Side-chain changes in a nanobody against a ParE-like toxin domain-containing protein

The target, a ParE-like toxin domain-containing protein: MTLSGNRIPLRIYIGATQILNRYRRGAVRPRRTYQHGYLSLRITHRWRLLSKDGGQHWEAMSHQRYNKELGV

The starting binder, a nanobody of 124 residues: QVQLQESGGGLVQPGSSLRLSCAASGFAFEFFNMHWVRQAPGKGPEWVSSISPSGRTTNYATSVKGRFSISRDNPSKTLYLQMNSLRPEDSAVYYCAAEPPIKGYSSSGSYVYRGQGTQVTVSS

Backbone model:
Amino acid sequence: MTLSGNRIPLRIYIGATQILNRYRRGAVRPRRTYQHGYLSLRITHRWRLLSKDGGQHWEAMSHQRYNKELGV
Amino acid sequence: QVQLQESGGGLVQPGSSLRLSCAASGFAFEFFNMHWVRQAPGKGPEWVSSISPSGRTTNYATSVKGRFSISRDNPSKTLYLQMNSLRPEDSAVYYCAAEPPIKGYSSSGSYVYRGQGTQVTVSS
């Protein structure tokens, strides 16, 4: 399992790592996106985690970029 | 709570080998770049080596390249430094430090977690 982020705040990267720990332990379940079936986790109101490969690689991104990636 | 605990230092003769360990707890070790940094008395900190989260990419200061080897074991949350052919100028306190691998810009000089260090002394 890997995690990346481009130009994201440090606190968001740390938060993402904590959420992915919970996901790995089964303590949180990701949502599936409607159109593409990607896995999604929420970091905060404005920050999201997205996996396009079923949970192997995750990218932390702004909610604005997340919406763009999903075509909304 | 986050902890980094270095061990494996000691007093050795020139040409000897030592293996340093750094035990991590309280954070998701596998998602961070890890570093070794050393500081000799009366000097500023000197970067020694780094390793990527997966362990695939390693880098070394020119002063230690070919003699030192960095590695990590993510299941045990442990960082290592194998030091071969030790010289008196390698004498220092050695620290491990964690850095998030954020793309697009670096938190230059920002180790978010750092240990207390382990003393390495190389003398006859």

All structures and binding effects described here are computed, not measured. Residues are numbered sequentially along each chain, without an antibody numbering scheme.

The site combines a helical surface of the target, from L10 to R24, with its N-terminal segment. In the binder's CDR1 loop, E30 forms a salt bridge with target R24, and F31 packs between the helix and the N-terminus. In CDR3, P100, P101, I102 and V112 together cover target L10 and Y13, while K103, G104 and Y105 follow the target loop from G5 to I8. Each mutant is built on, and compared with, the best design so far, called the baseline.

The first mutant changes K to P at position 103. In terms of predicted binding, this is neither a gain nor a loss. The lysine forms backbone hydrogen bonds with target G5 and R7 and rests against N6, whereas proline only grazes all three. Proline has no backbone NH to donate, but its rigidity may offset the lost bonds.

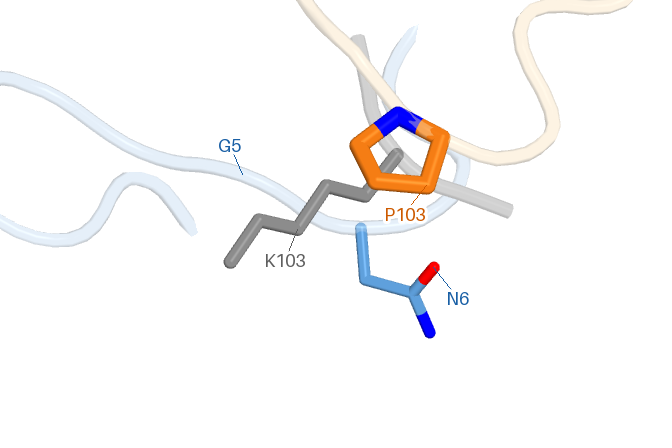
K to P at position 103 beside target G5 and N6, with the old side chain gray, the new one orange and target residues blue. Throughout, dashed lines are the polar contacts of just the one model drawn; some don't hold up in repeat predictions, and the text doesn't count them.

For Y to S at position 105, the prediction is much weaker binding. The tyrosine lies against target R7 and hydrogen-bonds to the backbone of I8. The mutant cannot be placed reliably on the target, but serine is plausibly too small to fill that role.

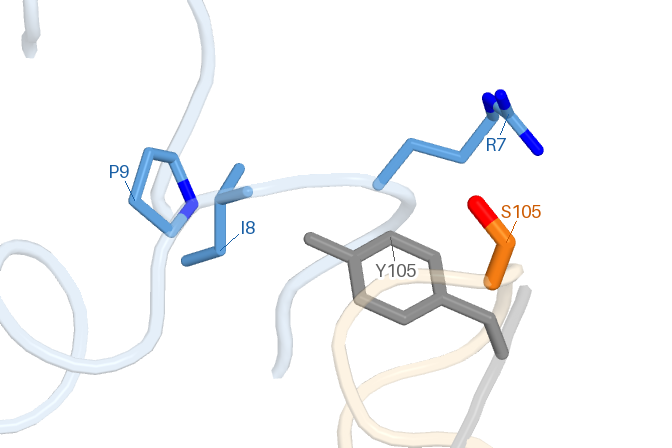
Y to S at position 105, with target R7, I8 and P9.

Given K to V at position 103, predicted binding drops sharply. No dependable structure shows what becomes of the contacts with target G5, N6 and R7. Since proline is tolerated, losing the lysine's charge is an unlikely cause. Valine branches close to the backbone and may favor a different loop shape.

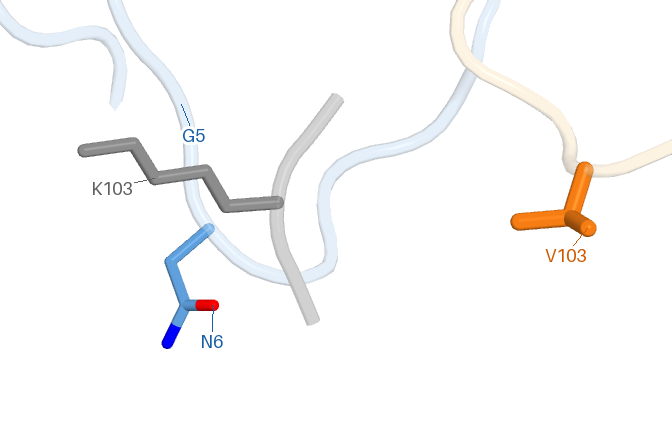
K to V at position 103, overlaid on the baseline pose, with target G5 and N6.

Compared with the baseline, the mutant carrying I to L at position 102 shows about the same computed affinity. Leucine keeps the contact with target Y13 and trades L10 for I8, while binder K103 loses its backbone bond to target G5. One hydrophobic contact seems to stand in for another.

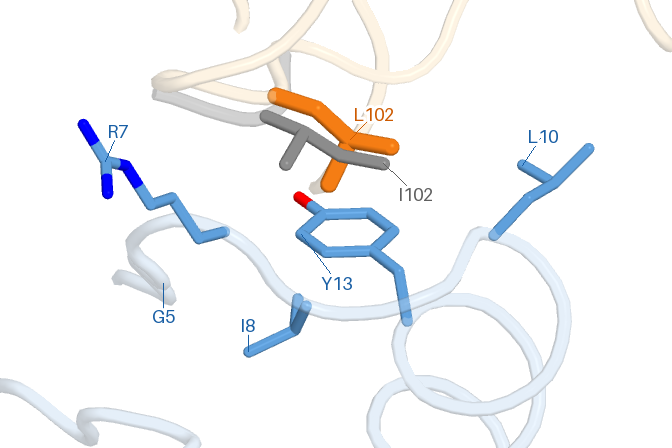
I to L at position 102, with target I8, L10 and Y13 among the residues shown.

Setting F to M at position 31 against the baseline, the predicted advantage goes to the baseline. The phenylalanine touches target M1, T2, L3, T17 and L20, and its backbone hydrogen-bonds to Y13. The mutant's placement is uncertain, but a flexible methionine probably fills this space less well than a broad ring.

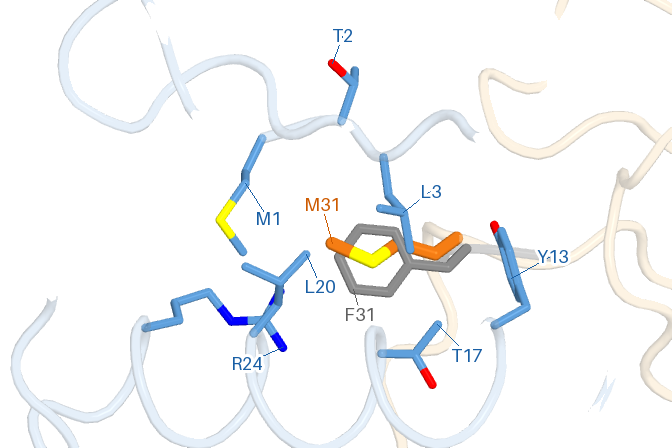
F to M at position 31, with target M1, T2, L3, Y13, T17, L20 and R24.

Changing Y to R at position 105 brings a large predicted loss in complex formation. The new contacts cannot be assigned with confidence. Because the tyrosine packs against target R7, one possible cause is repulsion between two positive side chains.

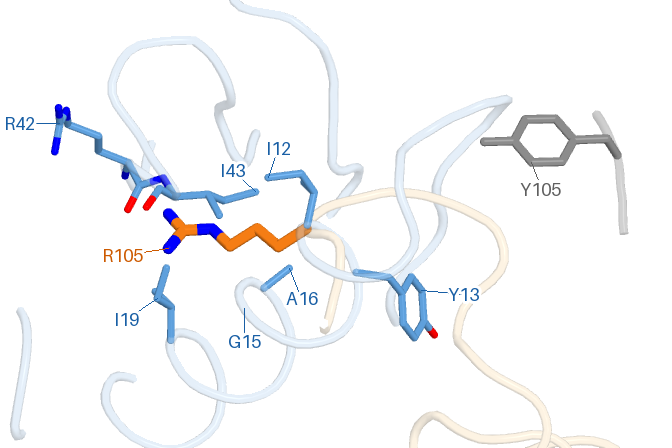
Y to R at position 105, overlaid on the baseline pose, with target residues including I12, Y13, A16 and R42.

P to R at position 100 is a large step backward in modelled binding. The proline sits against target L10 and Y13, and no trustworthy arrangement emerges for the mutant. A long, charged side chain likely suits this hydrophobic patch poorly, and the loop also loses proline's stiffness.

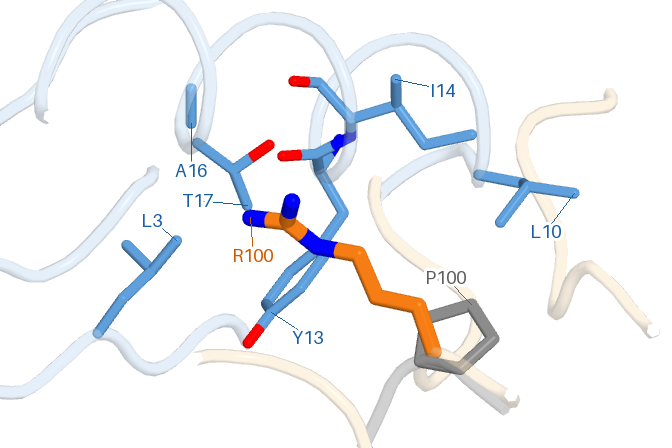
P to R at position 100, overlaid on the baseline pose, with target residues including L10, Y13 and I14.

For G to P at position 104, the computed verdict is greatly weakened binding. The glycine backbone hydrogen-bonds to target R7, while the mutant's contacts are unresolved. Glycine can adopt backbone angles that proline cannot, so the change may distort this stretch of CDR3.

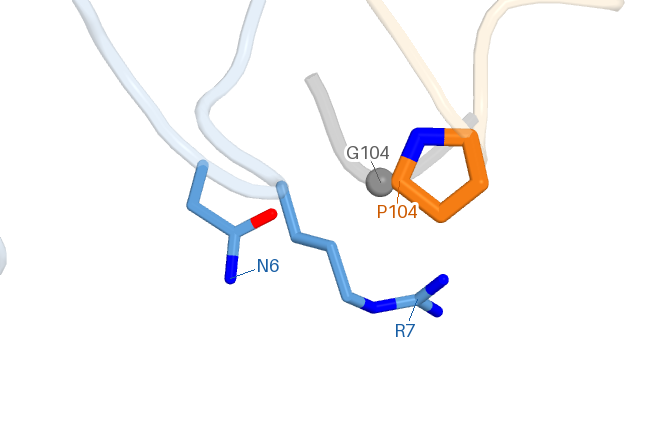
G to P at position 104, overlaid on the baseline pose, with target N6 and R7.

With F to H at position 32, expected binding falls steeply. The phenylalanine only brushes target I14 and T17, and the mutant has no reliable placement, so the contacts do not explain the loss. The ring may instead support the binder's own loops.

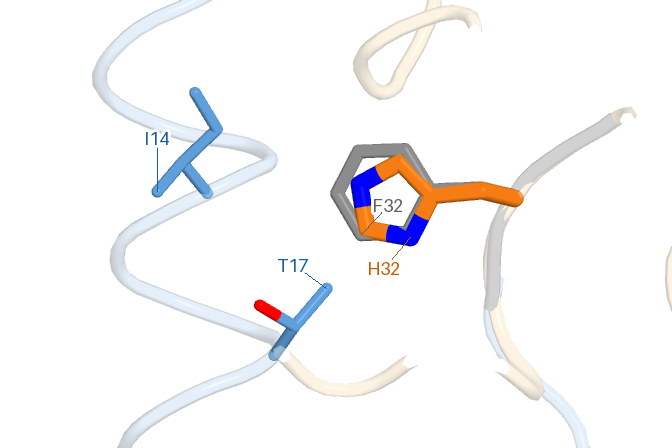
F to H at position 32, overlaid on the baseline pose, with target I14 and T17.

Relative to the baseline, the mutant carrying E to D at position 30 gains predicted affinity. Both acids form a salt bridge with target R24. With aspartate, binder F31 also packs against that arginine, although binder K103 loses its bond to target G5. The shorter side chain may hold the charge pair with less flexibility. This mutant becomes the baseline.

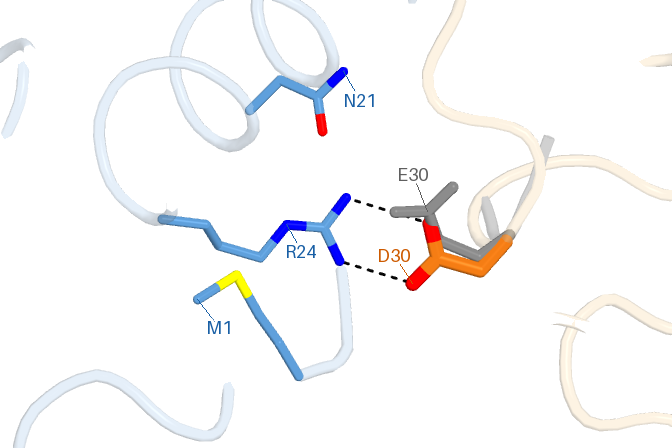
E to D at position 30, with target M1, N21 and R24.

When A to V at position 28 is weighed against this baseline, the prediction strongly favors the mutant. Alanine reaches only target T17, whereas valine also meets Q18 and N21, and the bond from binder K103 to target G5 returns. The two extra methyl groups appear to fill space along the helix, where even polar residues offer carbon atoms to pack against. The baseline now carries both V28 and D30.

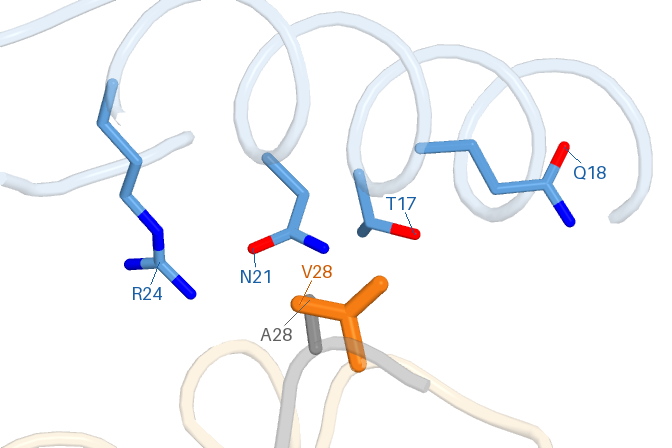
A to V at position 28, with target T17, Q18, N21 and R24.

Changing P to G at position 101 makes no clear difference to predicted complex formation. Packing against target Y13 gives way to a backbone hydrogen bond with it. Binder I102 gains contact with target S4, while binder K103 loses its bonds to target G5 and R7. These shifts may roughly cancel, and P101 stays.

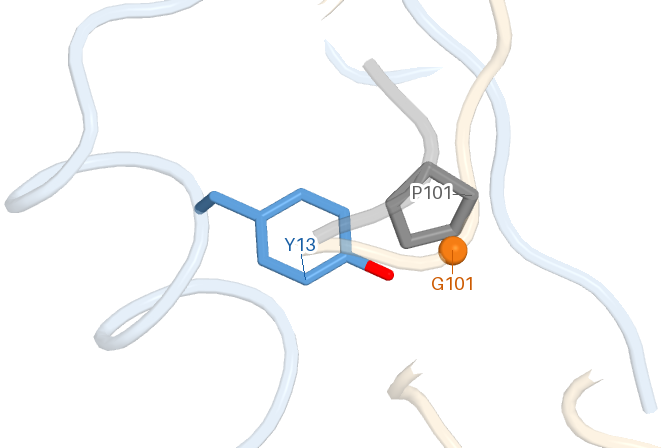
P to G at position 101, with target Y13.

In computed binding, I to M at position 102 is neither a step forward nor a step back. In this baseline the isoleucine packs only against target Y13. The longer methionine adds target G5 and I8, but binder K103 again loses its backbone bonds, perhaps offsetting the wider reach. I102 is retained.

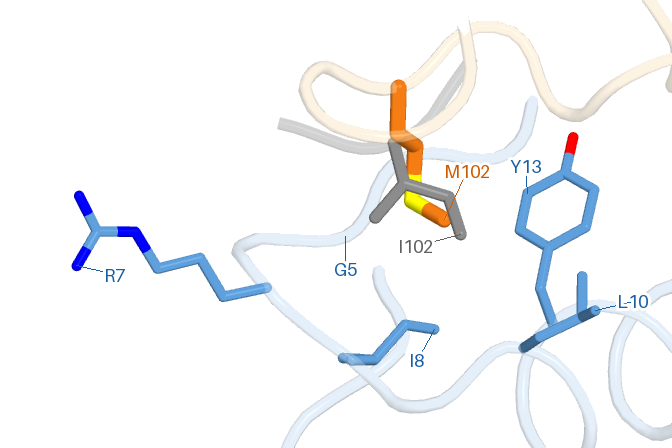
I to M at position 102, with target G5, R7, I8, L10 and Y13.

For V to D at position 28, the prediction is far weaker binding. Aspartate hydrogen-bonds to target T17 and N21 but gives up packing against Q18 and N21, and binder F31 loses its packing with target M1, T2 and Y13. The new bonds probably cannot repay the lost packing and the cost of drawing a charge out of water.

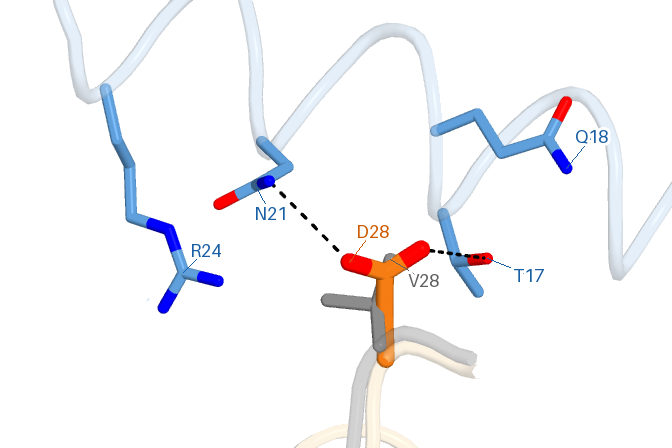
V to D at position 28, with target T17, Q18, N21 and R24.

Given Y to L at position 105, modelled binding stays level. The tyrosine now merely skims target L10, and leucine likewise skims I8. Binder F31 loses packing with target T2 and Y13, and binder K103 its bond to target G5, at no evident cost. A bulky hydrophobic residue may be enough here, though serine and arginine were tested on a different baseline. Y105 stays.

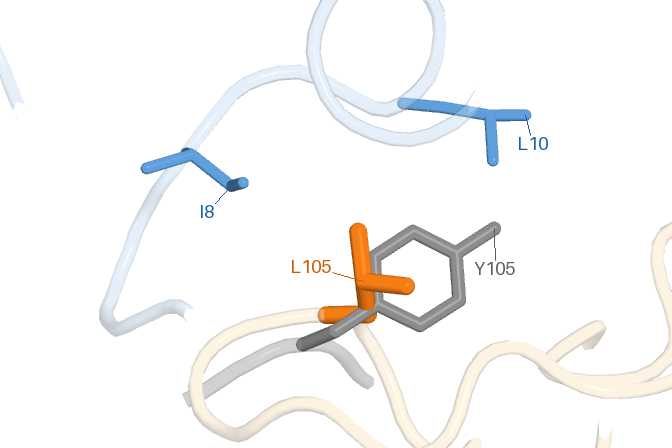
Y to L at position 105, with target I8 and L10.

Next to the baseline, the mutant carrying Y to F at position 113 shows essentially unchanged predicted affinity. Either ring makes only glancing contact with target I14, which suggests that the hydroxyl contributes little. The change is not kept.

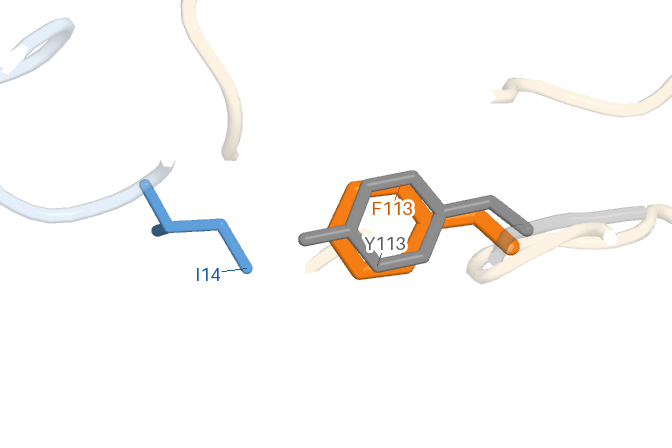
Y to F at position 113, with target I14.

Between V to T at position 28 and the baseline, predicted binding favors the baseline. Threonine keeps target T17 and N21 but loses Q18, and binder F31 no longer packs against target Y13. Threonine is shaped like valine with a hydroxyl replacing a methyl group, so the result points to a preference for nonpolar surface.

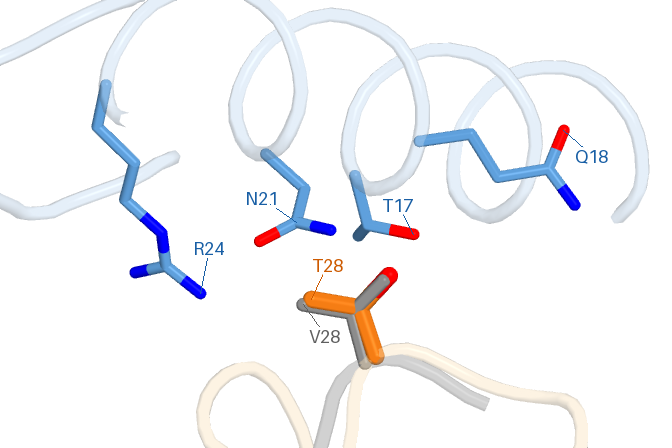
V to T at position 28, with target T17, Q18, N21 and R24.

Changing F to R at position 32 causes a large computed loss in complex formation. The phenylalanine lightly touches target Y13, I14 and T17, and the mutant yields no credible bound structure. As with histidine, the contacts leave the loss unexplained, though a more polar residue may unsettle the binder's own packing.

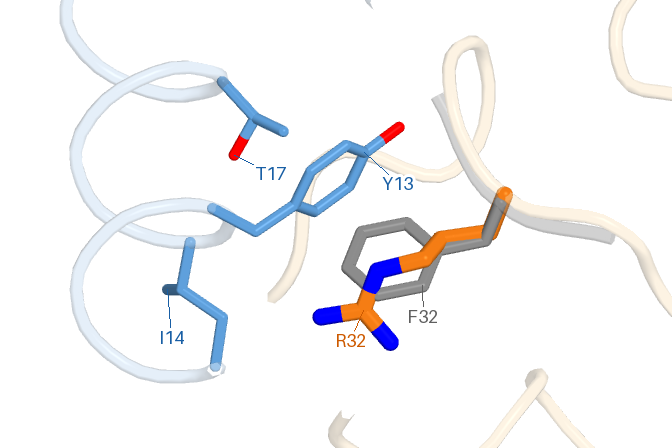
F to R at position 32, overlaid on the baseline pose, with target Y13, I14 and T17.

The best design overall combines A to V at position 28 with E to D at position 30. It is predicted to bind far better than the start, and its interface is modelled with confidence.

Its sequence: QVQLQESGGGLVQPGSSLRLSCAASGFVFDFFNMHWVRQAPGKGPEWVSSISPSGRTTNYATSVKGRFSISRDNPSKTLYLQMNSLRPEDSAVYYCAAEPPIKGYSSSGSYVYRGQGTQVTVSS

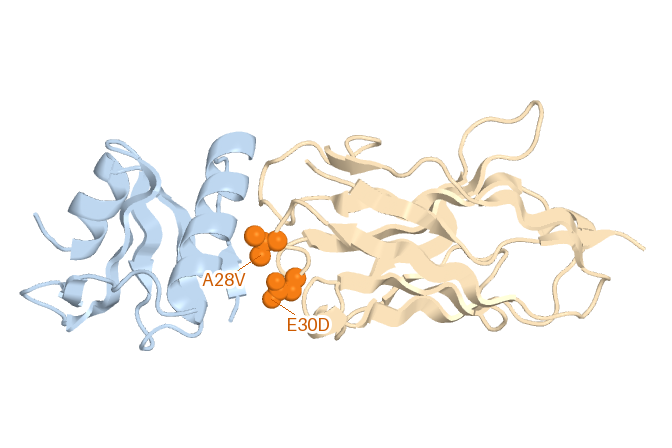
The whole final complex, with the target pale blue, the binder pale orange and the changed side chains, V28 and D30, as orange spheres.

Against this target, the predictions favor a CDR1 that fits closely to the helix. That means nonpolar valine at position 28 against target T17, Q18 and N21, a short acid at 30 to pair with target R24, and an aromatic ring at 31 between the helix and the N-terminus. Phenylalanine is also preferred at 32, despite its light contact. In CDR3, they favor proline at 100 and a hydrophobic residue at 102 near target L10 and Y13, with glycine at 104 and a bulky, uncharged side chain at 105. Binder K103 pairs with the backbone of the target loop, although several mutants lose those bonds without a predicted penalty.

Positions 101, 102 and 113 tolerate the changes tried but gain nothing from them. The predictions advise against polar or charged residues at 28 and 32, methionine at 31, arginine at 100, valine at 103, proline at 104, and serine or arginine at 105.